Mutational analysis of an antibody Fv against a cold-shock domain protein

The target is a cold-shock domain (CSD) protein from Candidatus Liptonbacteria, or possibly one domain of it. The site spans several strands, their adjoining loops and one face of a helix.

Target sequence: MELGTVDFFSNEKRYGYIATSKKGEKIYFRLNDGMKIEAGSNEPQFSDFKLGKNPEEGDYIVFKRSRNLEGPKASPWGFERDFRKAEQKIYTHDLKVMLQATHRR

Starting Fv: VH: QVQLVQSGAEVKKPGSSVKVSCKTSGGSFDNSFINWVRQAPGQGPEWMGRVFPRKGRTNYAQKFQGRITITADKSTSTAYMELSSLTSEDTAIYYCARHDYRLPAGPGEYWGQGTLVTVSS VL: QSVLTQPPSASGTPGQRVTISCSGSSSIINVASVNWYQHLPGTAPKLLMSSNDKRPSGVPARFSGSKSGTSASLAISGLRSEDEADYYCASSFGSLSGGVFGGGTKLTVL

Here is the predicted structure of the unmutated complex.
């Protein structure tokens, strides 16, 4: 899973390109490969639920690399803000579990 | 060469506001995130927010939401940060920092010289 | 509460190698790029490393960065007295929290 920034997105054509941490690299992505991110046991995970909001230039996103016949693509992808929210939920849950275990003693 | 020049030091009373400017030169102002970061005495740097001038979009740290306003003037390549309802806890050096929006490069590649804001009675 | 944790201090003698660590949640370190900054009080912070291991133009080759597991590291080889400064790691995250920086490491050259 990697972080990138939306360089370009077409609402009409429902695709765009992500600028990665490699200088000059652009990765193709489609709107339909966008997934909600939810809290897993130990880390945020892509869900099966589609995003309800289109990306814009300058949005931070997280993605996995994959390939198709025309080269590399970002699939699945999701908003970095959702990744951060899921991560905060995992942290808060782990803290509650730790405090409950300590309290039983 | 990218340069960021900030406005001078300010002394403010509690309850007032401060507005710091950050004039940039070199590179593309429109294709930049302009971040604001402060560092209080004895503390690490703290990200406050940013503006994306091309889209006019802002993002604010939750701690400052409701008292911070970040703006950009494309005609002068200048960003502004205004912080209201000042307390002594807002005494810090305030930095602007800039990076290309297409680089997930954190809070900034180029930094201003800093602006000391002192809040005292 | 910092998203990124650094040791508060580090030290070394001239010519030695010093490593400064930066740890966070596994998901942040694995997903986000880490920058390193050198900060001398009274000056603008200077970008030392971008994208974990990319050295900006003008930064001496004795500075290097790496990322492994849940940790990022800055290494300084051939330590010099002018390397005495504060060093900060920062996440490329910036959209949701004001805690994008580590707490900093004060490097002393003995």
């Amino acid at each position: 899973m990697e972080l990138g920034t939306v360089d370009f997105f077409s609402n009409e054509k429902r695709y765009g390109y992500i600028a990665t941490s490699k200088k000059g690299e652009k990765i193709y992505f489609r709107l339909n490969d966008g997934m909600k991110i939810e809290a897993g046991s130990n880390e945020p995970q892509f869900s099966d639920f589609k995003l309800g909001k289109n990306p814009e230039e300058g949005d931070y996103i997280v993605f996995k690399r994959s390939r198709n016949l025309e080269g590399p693509k970002a699939s699945p992808w999701g908003f970095e803000r959702d990744f951060r929210k899921a991560e905060q939920k995992i942290y808060t849950h782990d803290l509650k579990v730790m405090l409950q275990a300590t309290h039983r003693r | 060469q990218v340069q960021l020049v900030q406005s001078g030091a300010e002394v403010k009373k509690p309850g007032s506001s401060v507005k710091v400017s950050c004039k940039t030169s070199g590179g593309s102002f429109d294709n930049s995130f302009i971040n604001w970061v402060r560092q209080a005495p004895g503390q690490g740097p703290e990200w406050m927010g940013r503006v994306f001038p091309r889209k006019g979009r802002t993002n604010y740290a939750q701690k400052f939401q409701g008292r911070i306003t970040i703006t950009a003037d494309k005609s002068t390549s200048t960003a502004y940060m205004e912080l209201s309802s000042l307390t002594s806890e807002d005494t810090a050096i305030y930095y602007c920092a800039r990076h290309d929006y297409r680089l997930p490069a954190g809070p900034g590649e180029y930094w201003g010289q800093g602006t000391l804001v002192t809040v005292s009675s | 509460q910092s998203v990124l944790t650094q040791p508060p201090s580090a030290s070394g003698t001239p010519g030695q190698r010093v490593t400064i660590s930066c740890s966070g949640s596994s998901s942040i370190i694995n997903v986000a790029s880490v920058n390193w900054y050198q900060h001398l009080p009274g000056t603008a912070p200077k970008l030392l490393m971008s994208s974990n291991d990319k050295r900006p133009s003008g930064v001496p080759a004795r500075f290097s960065g790496s990322k492994s597991g849940t940790s990022a590291s800055l290494a300084i080889s051939g330590l010099r007295s002018e390397d005495e400064a504060d060093y900060y790691c920062a996440s490329s995250f910036g959209s949701l929290s004001g805690g994008v920086f580590g707490g900093g490491t004060k490097l002393t050259v003995l």

All structures and binding outcomes here come from computation, and none has been measured. Numbering is sequential along each chain rather than by an antibody scheme. Binder residues are labelled VH or VL, and unlabelled residues are the target's.

At the start, CDR-H2 faces acidic Glu57 and Asp59, CDR-H3 lies along the strand bearing Thr5 and Asp7, and VL covers the target's N-terminus and the helix from Glu80 to Glu87. Each round modifies the current lead, initially this Fv.

1. Round 1 changes VH arginine 50 to leucine, VH tyrosine 101 to serine and VH arginine 102 to alanine. VH Arg50 grazes Tyr60, the tyrosine hydrogen-bonds to Thr5 and Asp7, and VH Arg102 rests against Asp7. The variant is predicted to bind far worse and has no reliable pose. Shortening neighbouring CDR-H3 side chains may remove support along the strand.

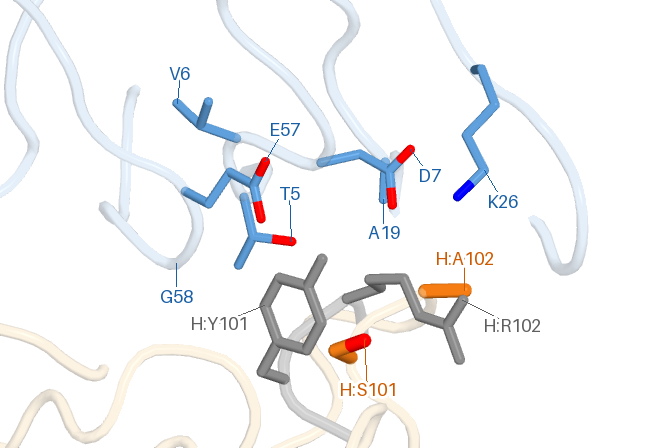
VH tyrosine 101 to serine and VH arginine 102 to alanine near Thr5 and Asp7, with old side chains gray, new ones orange and target residues blue. Throughout, dashed lines are the polar contacts of just the one model drawn; only those that persist from model to model count as bonds in the text.

2. The mutations are VH arginine 102 to threonine, beside Asp7, and, in CDR-L3, VL serine 92 to phenylalanine and VL phenylalanine 93 to arginine. The serine skims Leu3 and Tyr60, while VL Phe93 lies against Leu3, Glu80, Phe83 and Arg84. The modelled interface deteriorates sharply. No dependable pose remains to show which change is responsible.

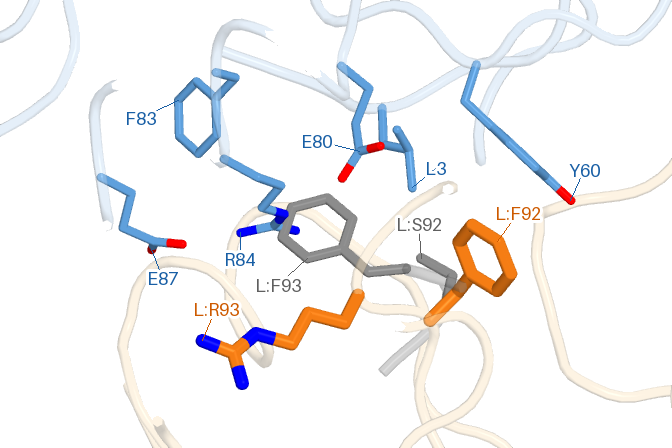
VL phenylalanine 93 to arginine and VL serine 92 to phenylalanine near Leu3, Tyr60 and Phe83.

3. This round takes VH arginine 54 to tryptophan, VH arginine 102 to isoleucine and VL valine 31 to isoleucine. The arginines meet Glu57 and Asp7 respectively, and the valine pairs backbones with Leu3. Predicted binding is about the same, so the current lead stays. The pose differs, however: VH Trp54 meets Met98 and Ala101, VH Ile102 meets Thr92 and Leu95, and the VL Ile31 backbone bonds to Tyr60. New hydrophobic contacts may offset those abandoned.

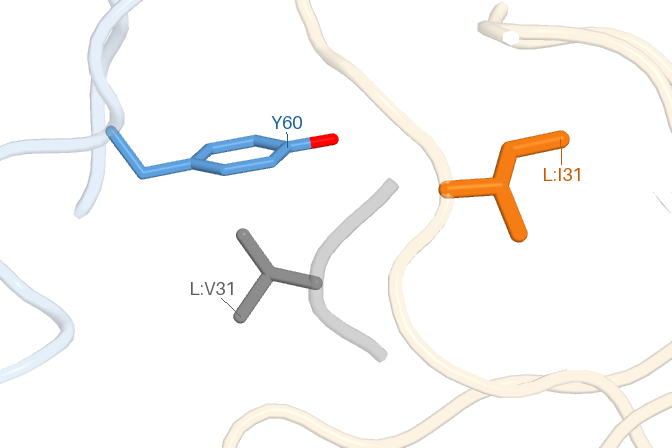
VL valine 31 to isoleucine beside Tyr60, with the old binder overlaid on the new pose.

4. VH arginine 102 to serine, at the Asp7 contact, accompanies VL serine 33 to phenylalanine, at the edge of Ser21. The variant is predicted to bind much worse and cannot be placed reliably. Losing a positive charge beside Asp7 is a plausible cause.

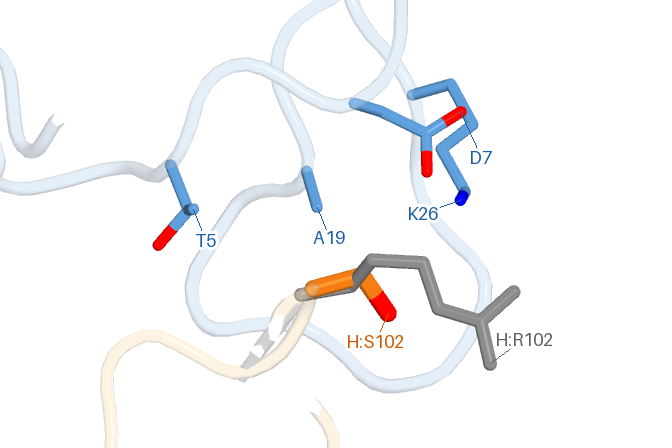
VH arginine 102 to serine near Asp7 and Lys26.

5. VH phenylalanine 33 to leucine replaces a CDR-H1 ring lying on Gly58 and Tyr60, and VH arginine 54 to leucine replaces a salt-bridge partner of Glu57. The modelled interface deteriorates, leaving the pose uncertain. The flat ring, the charge pair or both may be needed.

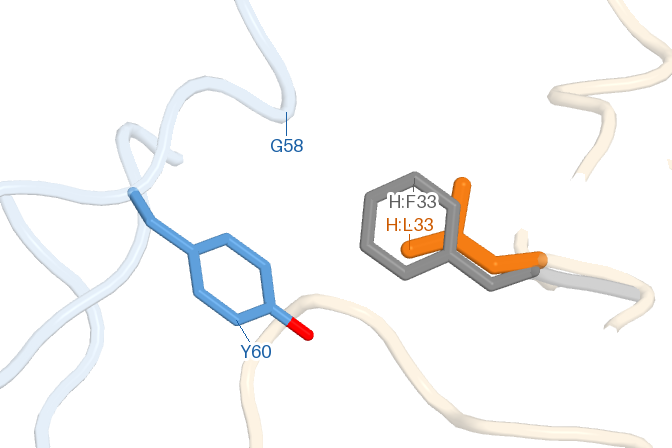
VH phenylalanine 33 to leucine near Gly58 and Tyr60, overlaid on the earlier pose.

6. The round combines VH serine 32 to tyrosine with VL serine 97 to glycine. The first serine has no stable contact, and the second brushes Arg84. This variant is predicted to bind better and becomes the current lead. Neither new residue holds a target contact, although VH Phe52 now reaches Gly58. Any benefit is probably indirect, perhaps through loop shape.

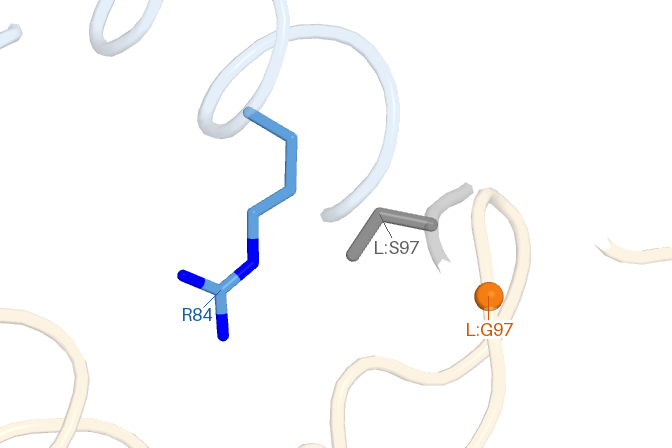
VL serine 97 to glycine beside Arg84.

7. The mutations are VH histidine 99 to glutamate, VH tyrosine 101 to phenylalanine and VL asparagine 30 to aspartate. The histidine grazes Tyr60, the asparagine grazes Met1, and the tyrosine contacts Thr5, Asp7, Glu57 and Gly58. The modelled interface improves, and all three are kept. VH Glu99 hydrogen-bonds to Tyr60, VH Phe101 retains the backbone bond to Thr5, and VH Leu103 settles against Ser21 and Lys23. A carboxylate suits the tyrosine hydroxyl and may contribute, though its effect is not isolated.

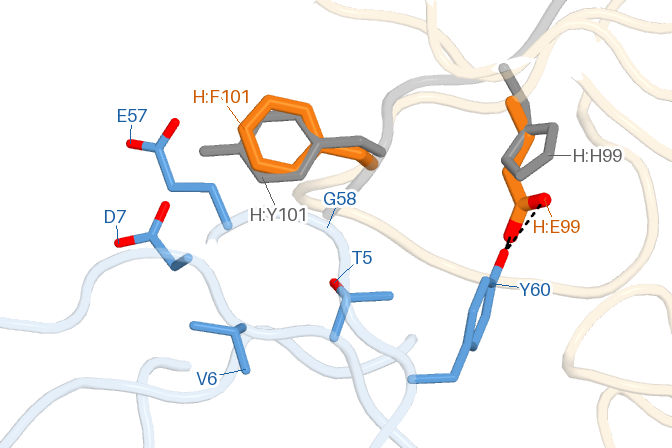
VH tyrosine 101 to phenylalanine and VH histidine 99 to glutamate near Thr5, Gly58 and Tyr60.

8. VH phenylalanine 101 to threonine, VL phenylalanine 93 to valine and VL leucine 96 to histidine come together. The old side chains cover, respectively, Gly58, the Leu3 and Phe83 patch, and Arg81 with Arg84. The variant is predicted to bind far worse, with no credible pose. Reduced hydrophobic coverage is a likely reason.

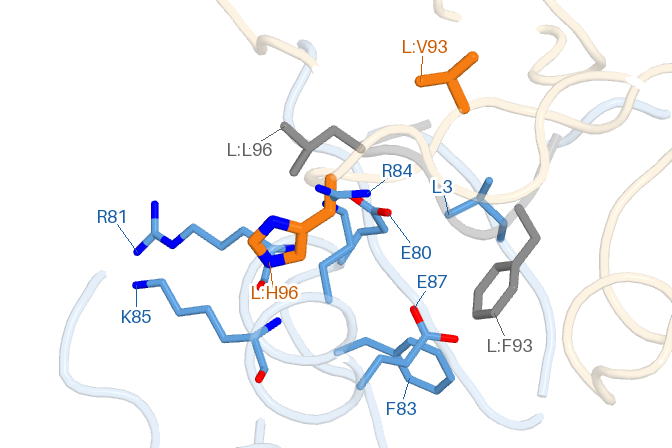
VL leucine 96 to histidine and VL phenylalanine 93 to valine near Arg81, Phe83 and Arg84, overlaid on the earlier pose.

9. VH arginine 50 to isoleucine alters a residue now resting on Tyr60, and VH leucine 103 to lysine alters the contact with Ser21 and Lys23. The modelled interface deteriorates greatly. VH Ile50 makes no lasting contact, and VH Lys103 only skims Thr20. Isoleucine probably lacks the reach, and Lys23 may repel the new lysine.

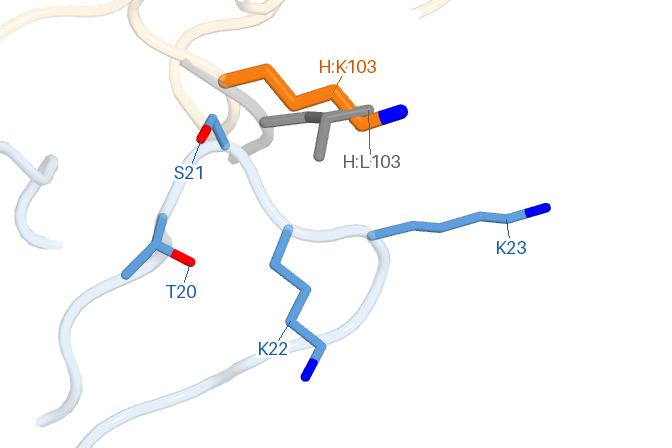
VH leucine 103 to lysine beside the loop from Thr20 to Lys23.

10. This round pairs VL serine 33 to phenylalanine, bordering Ser21, with VL leucine 96 to lysine, against Arg81 and Arg84. The variant is predicted to bind worse. VL Phe33 gains Leu3 and Ser21, but VL Phe93 loses Leu3 and VL Lys96 hardly reaches Arg84. The rings may compete for space, and lysine probably suits the arginines poorly.

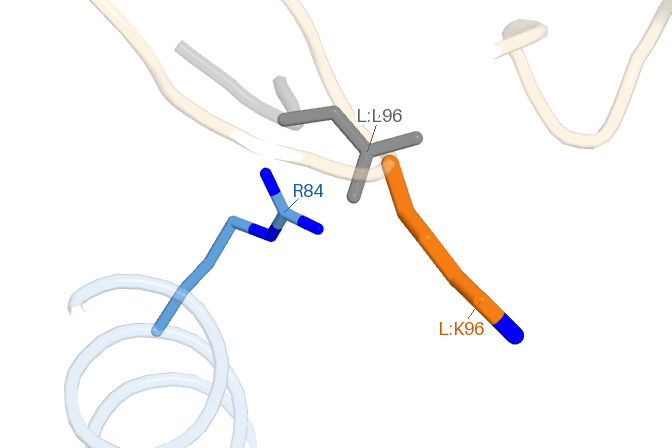
VL leucine 96 to lysine beside Arg84, with the old binder overlaid on the new pose.

11. VH phenylalanine 52 to glutamine changes a contact with Gly58, and VH leucine 103 to aspartate changes those with Ser21 and Lys23. The modelled interface deteriorates. VH Gln52 hydrogen-bonds to Glu57, but VH Asp103 forms no salt bridge with Lys23. With either charge at VH 103 accompanying a loss, nonpolar packing appears preferable there.

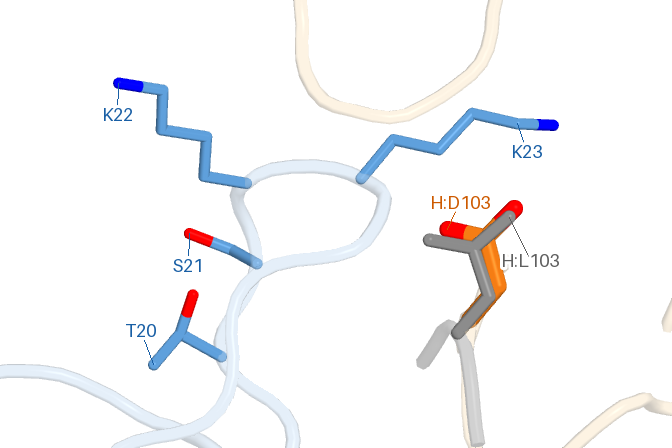
VH leucine 103 to aspartate near Ser21 and Lys23.

12. The mutations are VH phenylalanine 33 to serine, VH lysine 55 to arginine and VH arginine 57 to asparagine. The ring covers Thr5, Gly58 and Tyr60, the lysine brushes Glu57, and VH Arg57 forms salt bridges with Glu56 and Asp59. The variant is predicted to bind far worse, and its placement is unresolved. Lost ring packing and charge pairing could each contribute.

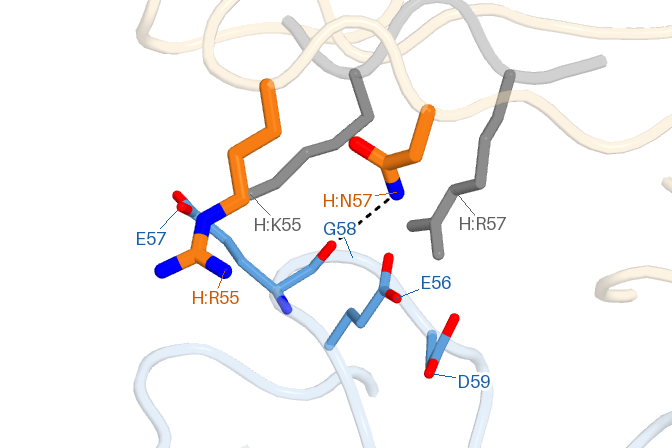
VH arginine 57 to asparagine and VH lysine 55 to arginine near Glu56, Glu57 and Asp59.

13. The round takes VH phenylalanine 52 to leucine, VH arginine 102 to leucine and VL serine 95 to asparagine. The ring lies on Gly58, the arginine now forms a salt bridge with Asp7, and the serine grazes Glu80. The modelled interface deteriorates severely, with no trustworthy pose. Leucine's inability to pair with Asp7 may be partly responsible.

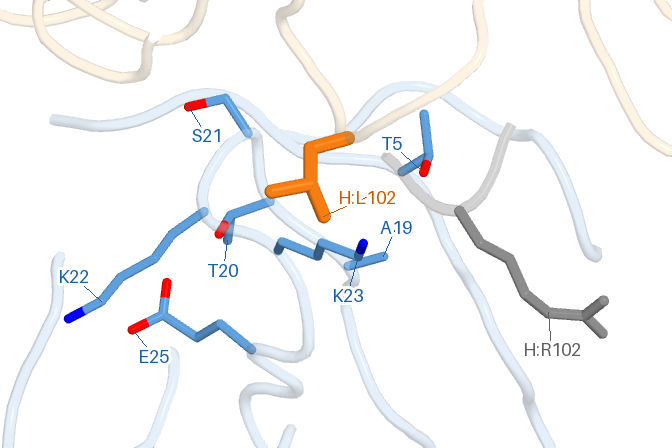
VH arginine 102 to leucine near Thr5, Ala19 and Lys23, overlaid on the earlier pose.

14. VH phenylalanine 33 to tyrosine, over Gly58 and Tyr60, joins VH arginine 102 to glutamate, at Asp7, and VL leucine 96 to tyrosine, at Arg81 and Arg84. The variant is predicted to bind much worse. VH Tyr33 bonds to the Gly58 backbone, but VH Glu102 shifts to Lys23, VH Phe101 loses its Thr5 bond and VL Tyr96 merely skims Arg84. Repulsion from Asp7 may displace CDR-H3.

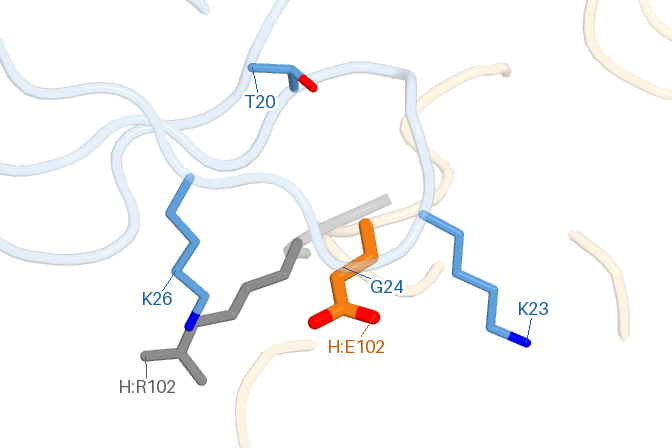
VH arginine 102 to glutamate near Lys23 and Lys26, with the old binder overlaid on the new pose.

15. VH arginine 102 to tyrosine replaces the partner of Asp7, and VL serine 51 to proline replaces a CDR-L2 residue lightly touching Ser21. The modelled interface deteriorates steeply, and no clear pose emerges. The missing salt bridge or proline's backbone constraint could explain this.

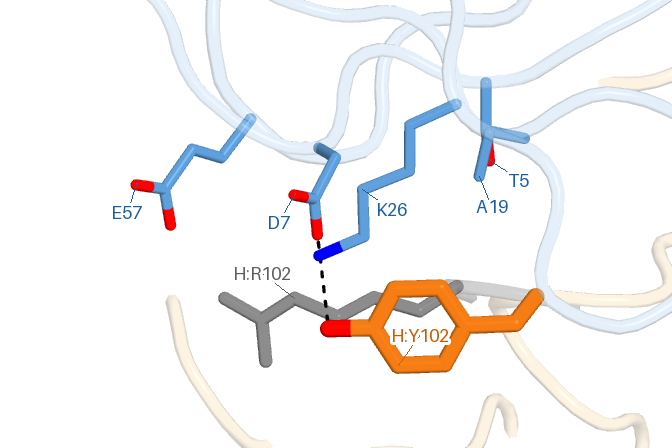
VH arginine 102 to tyrosine near Thr5, Asp7 and Lys26.

16. The mutations are VL asparagine 52 to aspartate, VL phenylalanine 93 to glycine and VL serine 95 to asparagine. VL Asn52 has no stable contact, the ring lies on Leu3 and Phe83, and the serine grazes Glu80. The variant is predicted to bind better and becomes the current lead. The new residues make little or no contact, but the VL Ser27 backbone gains a hydrogen bond to Arg84. Removing the ring may let CDR-L1 settle against the helix, though the three effects cannot be separated.

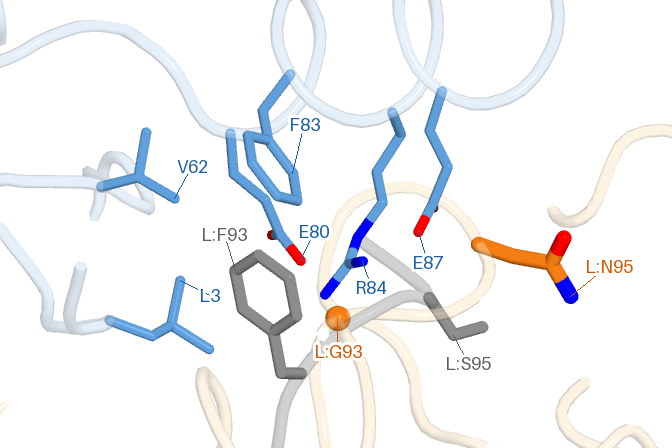
VL phenylalanine 93 to glycine and VL serine 95 to asparagine near Leu3, Glu80, Phe83 and Arg84.

17. This round takes VH phenylalanine 101 to tyrosine, VL alanine 32 to glycine and VL glycine 97 to asparagine. The phenylalanine contacts Thr5 and Gly58, while the others brush Leu3 and Glu80 respectively. The modelled interface deteriorates sharply. VH Tyr101 hydrogen-bonds to Glu57, while bonds from VH Arg102 to the Asp7 backbone and from VL Ser51 to Ser21 disappear. The hydroxyl may draw CDR-H3 aside, although earlier leads accommodate tyrosine and the VL changes may matter as much.

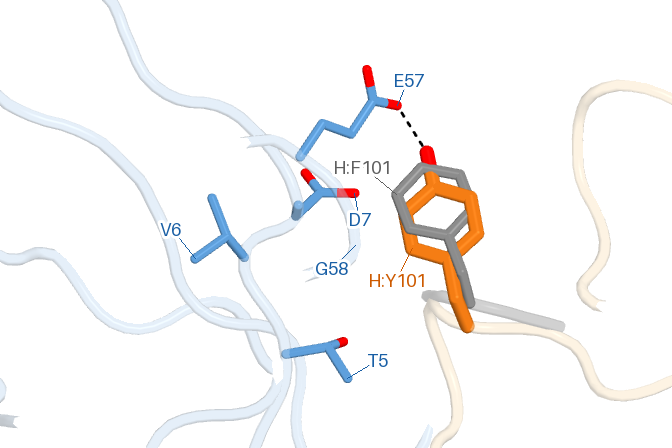
VH phenylalanine 101 to tyrosine near Thr5, Glu57 and Gly58.

18. VL valine 31 to leucine accompanies VL glycine 93 to tyrosine. The valine lies along Met1 to Leu3, and the glycine skims Leu3, Glu80 and Arg84. The variant is predicted to bind worse. Both new side chains reach Phe83 and VL Tyr93 bonds to Glu87, but VL Ser27 loses its hold on Phe83 and Arg84. The added bulk may crowd it away.

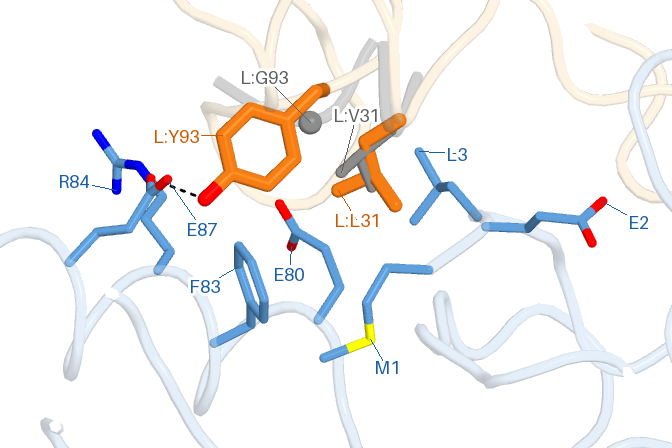
VL valine 31 to leucine and VL glycine 93 to tyrosine near Leu3, Phe83 and Glu87.

The best design is the round 16 lead, which carries the mutations of rounds 6, 7 and 16. It is predicted to bind far better than the starting Fv, with moderate confidence in the modelled interface.

Final Fv: VH: QVQLVQSGAEVKKPGSSVKVSCKTSGGSFDNYFINWVRQAPGQGPEWMGRVFPRKGRTNYAQKFQGRITITADKSTSTAYMELSSLTSEDTAIYYCAREDFRLPAGPGEYWGQGTLVTVSS VL: QSVLTQPPSASGTPGQRVTISCSGSSSIIDVASVNWYQHLPGTAPKLLMSSDDKRPSGVPARFSGSKSGTSASLAISGLRSEDEADYYCASSGGNLGGGVFGGGTKLTVL

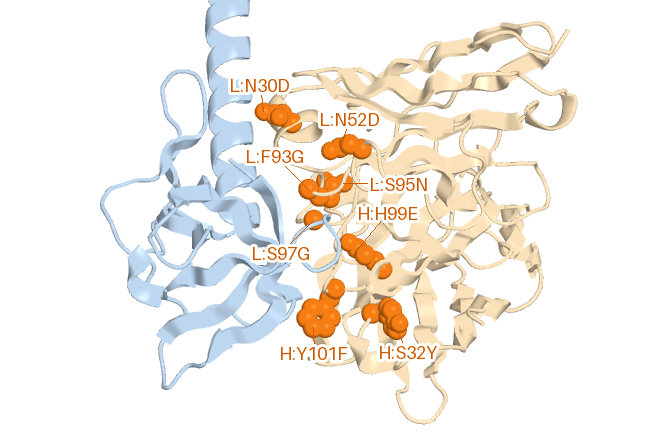
The final complex, with the target pale blue, the binder pale orange and side chains that differ from the start as orange spheres.

The predictions favor positive charge opposite the target's acids: VH Arg102 at Asp7, VH Arg54 at Glu57, and VH Arg57 at Glu56 and Asp59. Every replacement of VH Arg102 accompanies a large predicted loss, except isoleucine in a different pose. Around Gly58 and Tyr60, the models favor phenylalanines at VH 33, 52 and 101, with the long VH Arg50 and the hydrogen-bond acceptor VH Glu99. Nonpolar VH Leu103 and VH Pro104 suit the stretch from Ala19 to Lys23.

In VL, the predictions favor compact residues that allow hydrogen bonding: VL Ser27 at the helix, VL Val31 along the Leu3 backbone and VL Ser51 at Ser21. Glycines at VL 93 and 97 and leucine at VL 96 complete this arrangement. The changes to avoid appear to be like charges facing Asp7 or the helix arginines, either charge at VH 103, and bulk that adds contacts by displacing existing ones. Because no mutation is tested alone, each positional preference remains an inference.